# Worked Mutants of a Minibinder Against a Ferroglobus Methyltransferase

An arginine stands out at this site: it sits on a target strand, a positive charge with mostly nonpolar neighbours. The target is a type 11 methyltransferase from Ferroglobus, possibly one domain of it. Structures and outcomes alike are computed, not measured: each effect comes from comparing how a structure prediction model scores the interfaces. Whether any design really binds is unknown.

Target sequence: MFFSEVYESWREIQYEKYEEILKRIEANGLSLGKFVLDLGSASGFLYDFLAERAAEVEIVALDVDKKSLMKNSSDHRVIADGDNLPFKKSVFDSLFCVDVAHLLDYLEFDCIKKEGTIVLALPARHKNVFEEILKNKRNCELVEKFVVNGREKELVALLKKL
Starting minibinder: KLSSAEKFQKILAEVKKSLKKAEKKAKSDAKALKSFKNLVAVFKSPSKSSDGSSSVPQAALLTKDDTLVLPASLAKALAKQ

The arginine is Arg77. In the starting model, the binder's Asp66 forms a salt bridge with it, and the binder's Leu62 pairs with it backbone to backbone while its side chain rests on target Leu69 and Met70. Binder Ala60 pairs with target Ile79 in the same way. Elsewhere, binder Val42 and Phe43 meet a greasy patch that includes target Phe35, Val78, Pro86, Phe87 and Val91, and binder Phe8, on the first helix, covers target Ile79 and Ala80. The starting design is the first current lead, and each mutant below is compared with the lead of its moment.

1. The mutant carries Lys44 to Ala, Ser55 to Pro and Asp66 to Asn. Lys44, in a loop, lies against target Pro86 and Phe87, and its side chain hydrogen-bonds to the backbone of Leu85. Ser55 has no steady contact, and Asp66 holds its salt bridge with Arg77. Do these replacements raise predicted binding? They don't; predicted binding is about flat, and the current lead stays. Ala44 keeps its backbone pairing with Pro86 but loses the side-chain bond, while Asn66 still hydrogen-bonds to Arg77. Perhaps that surviving polar contact makes up for much of the lost charge.

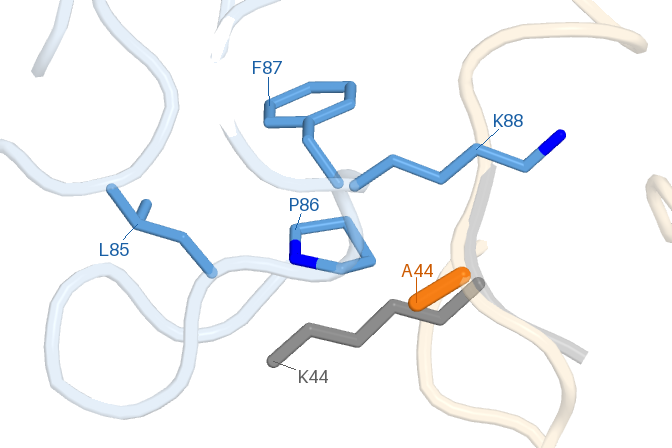
Lys44 to Ala, with the old side chain in gray, the new one in orange and target residues Leu85, Pro86, Phe87 and Lys88 in blue. In every panel, a dashed line is a polar contact in that particular model; some don't hold up in repeat predictions, and the text doesn't count them.

2. The mutant carries Leu39 to Ile, Ser55 to Pro and Lys80 to Ala. Leu39, on the second helix, rests on target Val60 and His76; Ser55 and Lys80 have no steady contact. Choose one label for the set: beneficial, detrimental or neutral. Beneficial, by prediction, and all three replacements pass into a new current lead. Ile39 touches the same two residues, and Phe8 even loses its contact with target Ala80. The contacts don't explain the gain, and nothing here separates the three.

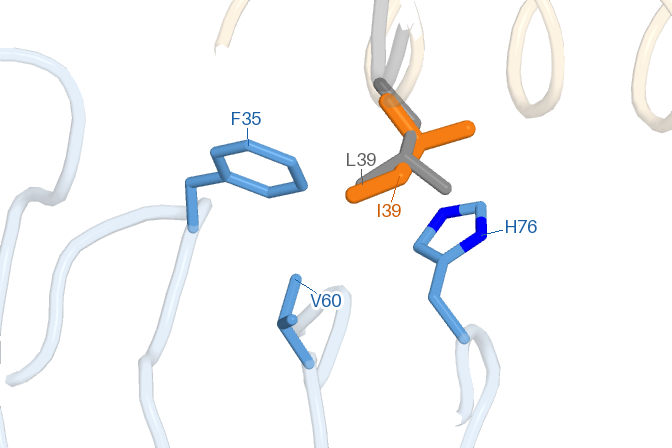
Leu39 to Ile, beside target residues Phe35, Val60 and His76.

3. Imagine a version of the current lead that differs only by Ile39 to Val and Ala60 to Lys. Ile39 sits against target Val60 and His76, and Ala60 pairs through its backbone with target Ile79. How would its affinity for the target compare? Far lower, by prediction, so the lead is unchanged. The model no longer places the binder with confidence, so there are no new contacts to read. Lysine brings a charge next to nonpolar Ile79, which may cost more than trimming isoleucine to valine, but the pair was not separated.

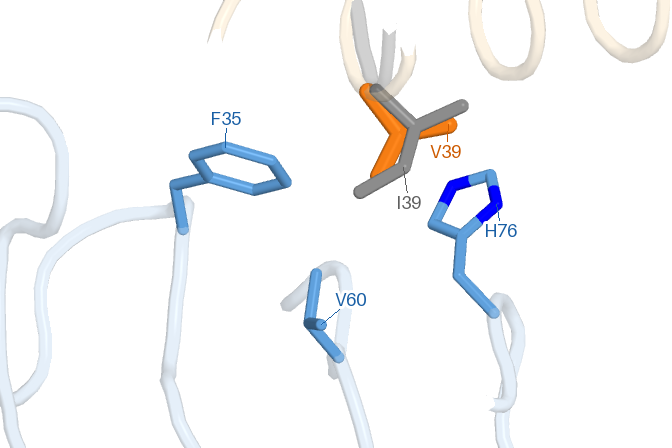
Ile39 to Val, beside target residues Phe35, Val60 and His76.

4. The mutant carries Leu61 to Val, Leu62 to Glu and Thr63 to Asn, three neighbours on the strand facing Arg77. Leu61 grazes target Arg77 and Val78, Leu62 covers Leu69, Met70 and Arg77, and Thr63 hydrogen-bonds to Arg77 through its own backbone. Is this set bad news for predicted binding, if you don't mind my asking? Yes, very bad news, and the current lead stands. No trustworthy placement remains. Glutamate might be expected to suit Arg77, but it also puts a charge against Leu69 and Met70, a likely though unproven cost.

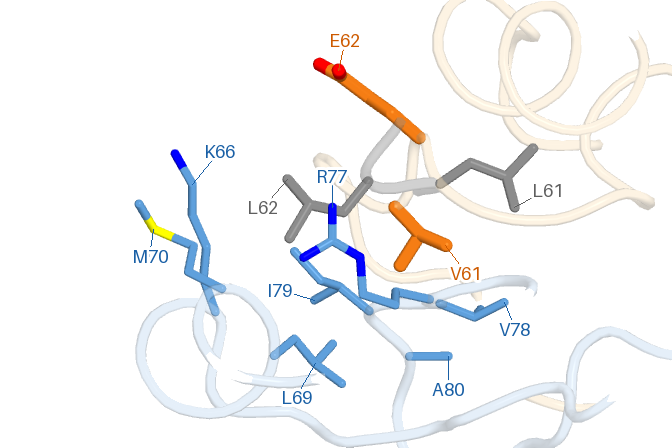
Leu61 to Val and Leu62 to Glu, laid onto the earlier design's pose, near target residues Lys66, Leu69, Met70, Arg77, Val78, Ile79 and Ala80.

5. The mutant carries Ser35 to Asn, Lys44 to Trp and Leu62 to Glu. Ser35, on the second helix, hydrogen-bonds to target Glu58 and His76; Lys44 and Leu62 make the contacts already described. Say whether the set raises predicted binding. It doesn't; it lowers it severely, and the lead is kept. The predicted complex is again too uncertain to read. Glutamate's charge returns to the same nonpolar pocket, and tryptophan is far bulkier than lysine, but the blame can't be divided.

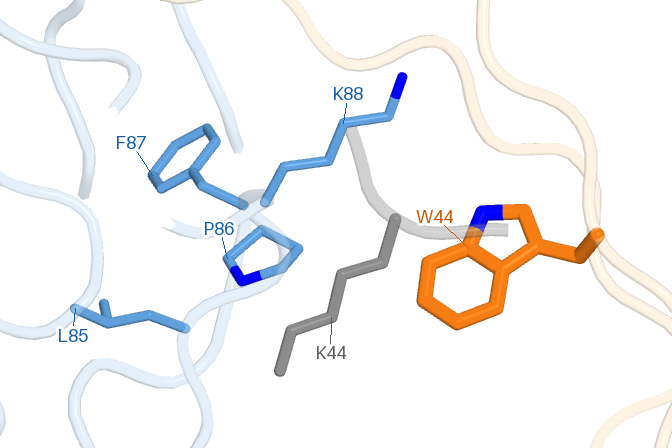
Lys44 to Trp, laid onto the earlier design's pose, near target residues Leu85, Pro86, Phe87 and Lys88.

6. The mutant carries Ser35 to Ala, Gln58 to Leu and Asp66 to Phe. Ser35 hydrogen-bonds to target Glu58 and His76, Gln58 brushes Ile79, Ala80, Asn84 and Pro86, and Asp66 bridges to Arg77. Beneficial, detrimental or neutral? Strongly detrimental, by prediction; the current lead remains. No reliable pose survives. Phenylalanine can't offer Arg77 the charge of aspartate, nor the hydrogen bond that asparagine kept in the first mutant, which is one plausible reason among three changes.

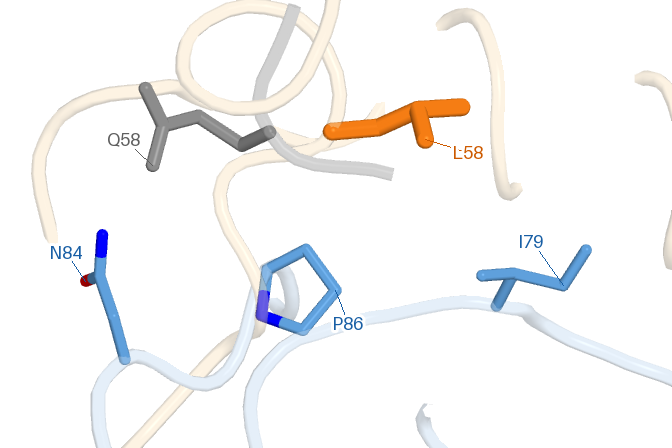
Gln58 to Leu, laid onto the earlier design's pose, near target residues Ile79, Asn84 and Pro86.

7. Picture the current lead with only Ser4 to Gly, Val42 to Leu and Lys44 to Ala. Ser4 has no steady contact. Val42 lies against target Phe35, Phe87 and Val91 and pairs by backbone with Lys88; Lys44 is as before. How would its affinity compare? Much higher, by prediction, and all three replacements join the new current lead. Leu42 now meets Phe35, Val91 and Phe92, and on the first helix Ala5 gains a backbone hydrogen bond to target Asp81, while Phe8 again reaches Ala80. Leucine's larger nonpolar side chain suits that greasy patch, though no mutant isolates it.

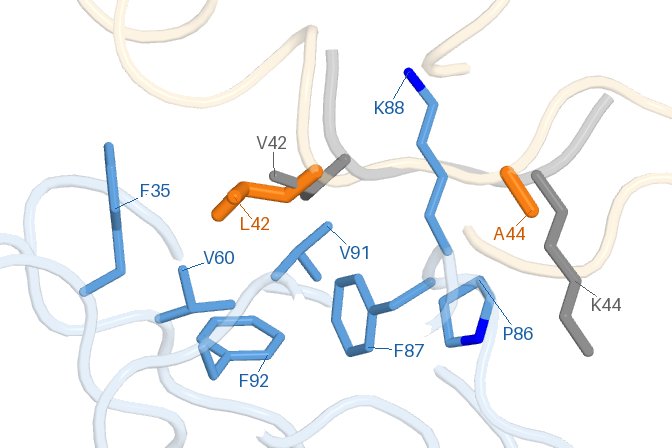
Val42 to Leu and Lys44 to Ala, among target residues Phe35, Val60, Pro86, Phe87, Lys88, Val91 and Phe92.

8. The mutant carries Phe43 to Gln, Gln58 to Asn and Leu62 to Ile. Phe43 nestles against target Val78, Pro86 and Phe87; Gln58 now hydrogen-bonds to Asn84 and touches Pro86; Leu62 covers Lys66, Leu69, Met70, Arg77 and Ile79. May I ask whether this is bad news for predicted binding? Yes, decidedly, and the lead carries on unchanged. The placement becomes unreliable. Glutamine swaps an aromatic ring for a polar group on a nonpolar surface, a reasonable suspect, though not the only one.

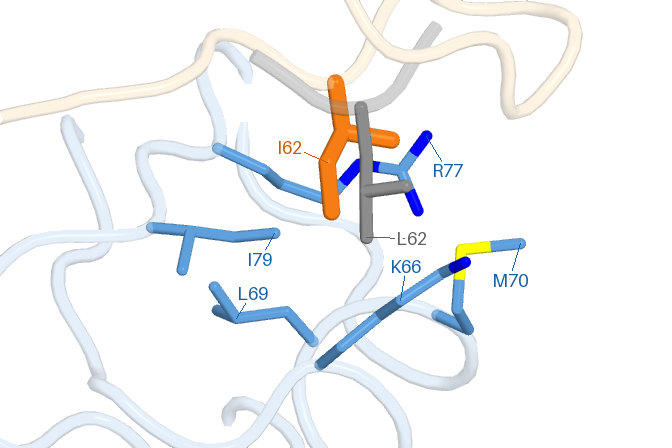
Leu62 to Ile, near target residues Lys66, Leu69, Met70, Arg77 and Ile79.

9. The mutant carries Phe8 to Leu, Ala60 to Ile and Leu74 to Val. Phe8 covers target Ile79 and Ala80, Ala60 pairs by backbone with Ile79, and Leu74 has no steady contact. Does the set raise predicted binding? It doesn't; it lowers it plainly, and the current lead stays. Leu8 reaches only Ile79, while Ile60 keeps its pairing. Further off, binder Glu14 loses a salt bridge with target Lys66, and Ile11 loses its contact there. The smaller, ringless leucine may hold the first helix less well.

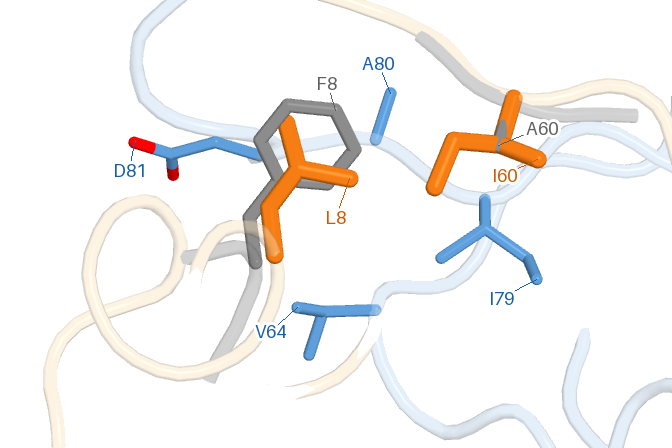
Phe8 to Leu and Ala60 to Ile, near target residues Val64, Ile79, Ala80 and Asp81.

10. The mutant carries Ala5 to Met, Phe43 to Gly and Thr63 to Phe. Ala5 hydrogen-bonds through its backbone to target Asp81, Thr63 does likewise to Arg77, and Phe43 fills its place by Val78, Pro86 and Phe87. Which label fits: beneficial, detrimental or neutral? Detrimental, and heavily so by prediction; the lead is retained. No dependable pose is left. Glycine has no side chain to cover those three residues, which probably contributes.

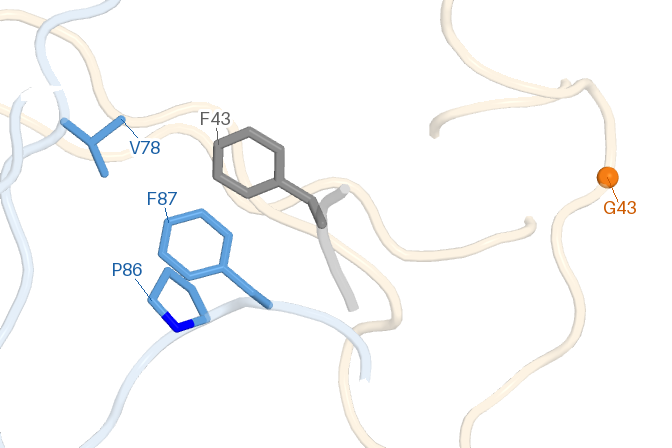
Phe43 to Gly, laid onto the earlier design's pose, near target residues Val78, Pro86 and Phe87.

11. Suppose the current lead changes only by Ala41 to Asp, Phe43 to Val and Ala59 to Tyr. Ala41 makes a backbone hydrogen bond to target Lys88, Phe43 sits as before, and Ala59 touches Pro86. How would its affinity compare? Far lower, by prediction, and the current lead holds. This time the contacts can be read. Asp41 only grazes Lys88 and Val91, without the hydrogen bond; Val43 keeps Phe87 alone; Tyr59 gains Val78. Ser35 also loses its hydrogen bond to His76. Valine, smaller and not aromatic, may simply cover too little.

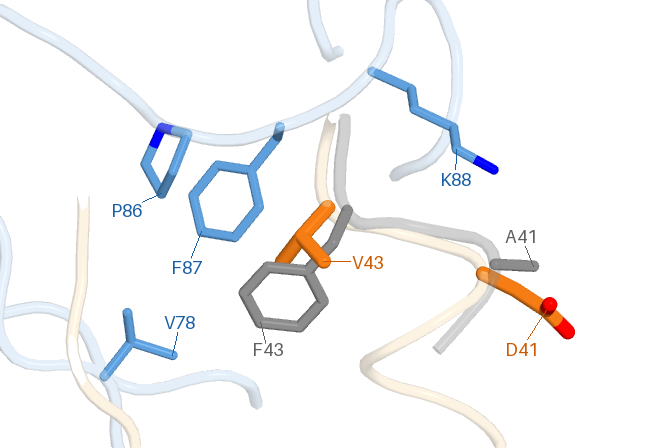
Ala41 to Asp and Phe43 to Val, near target residues Val78, Pro86, Phe87 and Lys88.

12. The mutant carries Asn38 to Pro, Leu61 to His and Leu62 to Met. Asn38, on the second helix, hydrogen-bonds to target Glu58, Leu61 leans on Val78, and Leu62 keeps its broad nonpolar contact. Is this bad news for predicted binding? Yes, severely, and the lead is unaltered. The model loses confidence in the pose. Proline tends to break helices and can't replace asparagine's hydrogen bond, a likely part of the fall.

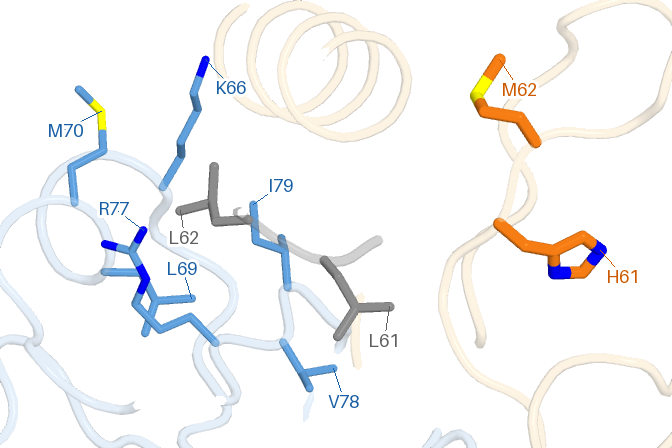
Leu61 to His and Leu62 to Met, laid onto the earlier design's pose, near target residues Lys66, Leu69, Met70, Arg77, Val78 and Ile79.

13. The mutant carries Ala5 to Tyr, Asn38 to Phe and Leu68 to Trp. Ala5 and Asn38 hold their hydrogen bonds to target Asp81 and Glu58, and Leu68 skims Lys66 and Ile79. Say whether predicted binding rises. It doesn't; it drops sharply, and the current lead persists. No clear placement emerges. Phenylalanine offers charged Glu58 no hydrogen bond, but two other bulky aromatics arrived with it.

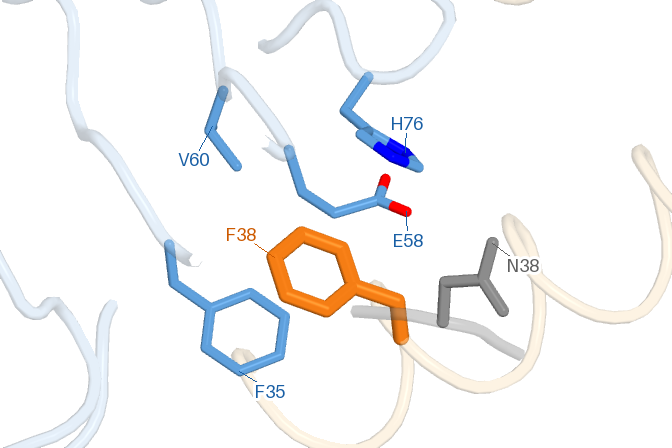
Asn38 to Phe, near target residues Phe35, Glu58, Val60 and His76.

14. The mutant carries Ser53 to Gly and Ala60 to Val. Ser53 has no steady contact, and Ala60 pairs by backbone with target Ile79. Beneficial, detrimental or neutral? Beneficial, by prediction, and both replacements enter the new current lead. Val60 keeps the same pairing, Gly53 still touches nothing steadily, and Asn38 no longer rests against Glu58. The contacts don't account for the gain.

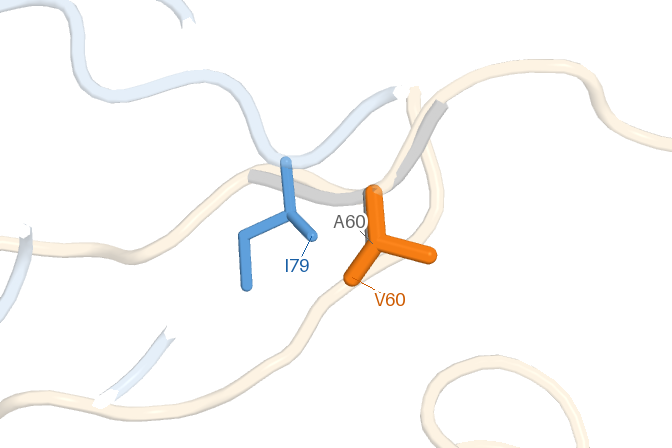
Ala60 to Val, beside target residue Ile79.

15. Take the current lead and make only Glu14 to Tyr, Leu42 to Ile and Ala44 to Gln. Glu14 bridges to target Lys66, Leu42 meets Phe35, Val91 and Phe92, and Ala44 touches Phe87 and Lys88 while pairing by backbone with Pro86. How would its affinity compare? Far lower, by prediction, so the lead stays. Yet Ile42 adds Phe87, and Gln44 adds a side-chain hydrogen bond to the backbone of Phe87. Tyr14 touches nothing steadily, and binder Lys64 loses its contacts with Ser73 and Asp75. The lost charge pairing with Lys66 is a plausible cost.

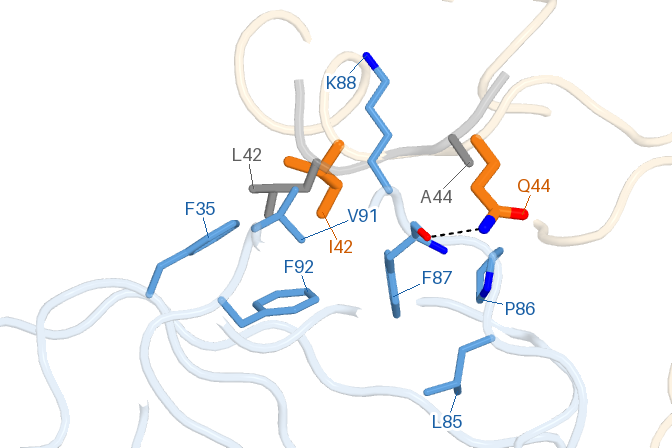
Leu42 to Ile and Ala44 to Gln, near target residues Phe35, Leu85, Pro86, Phe87, Lys88, Val91 and Phe92.

The best design overall is therefore the mutant from paragraph 14, predicted to bind far better than the starting design.

Final design: KLSGAEKFQKILAEVKKSLKKAEKKAKSDAKALKSFKNIVALFASPSKSSDGGSPVPQAVLLTKDDTLVLPASLAKALAAQ

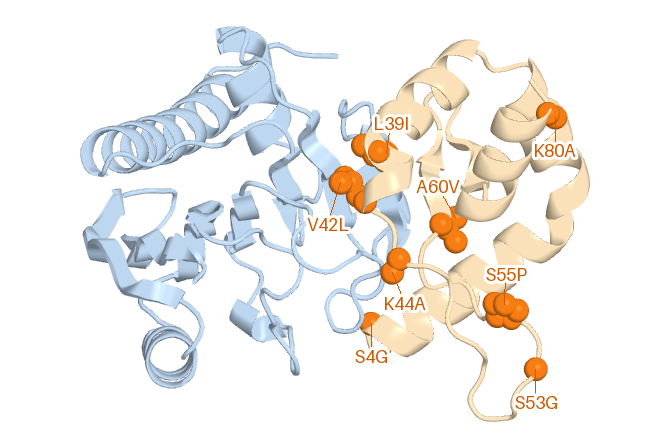
The whole final complex, with the target in pale blue, the binder in pale orange and the side chains that differ from the start as orange spheres.

What does this target want from a binder? The predictions favor a strand that pairs with Arg77 and Ile79, with leucine at 62 over Leu69 and Met70: glutamate, isoleucine and methionine there all came in sets that fell badly. At 66, aspartate or asparagine can serve Arg77, while phenylalanine came with a collapse. At 60, valine arrived with a gain, isoleucine with a loss and lysine with a collapse.

For the greasy patch, they favor phenylalanine at 43, where glutamine, glycine and valine all came with large losses, and leucine at 42. Small alanine is tolerated at 44; tryptophan and glutamine there appeared only in failing sets. On the helices, they favor phenylalanine at 8, glutamate at 14 facing Lys66, and the small or polar residues at 35 and 38 that hydrogen-bond around Glu58 and His76.

What to avoid, then, is charge against the nonpolar surfaces, lost cover at 43, and several changes at once among the contact residues. Because replacements came in groups, each of these preferences is a lead to test singly, not a settled rule.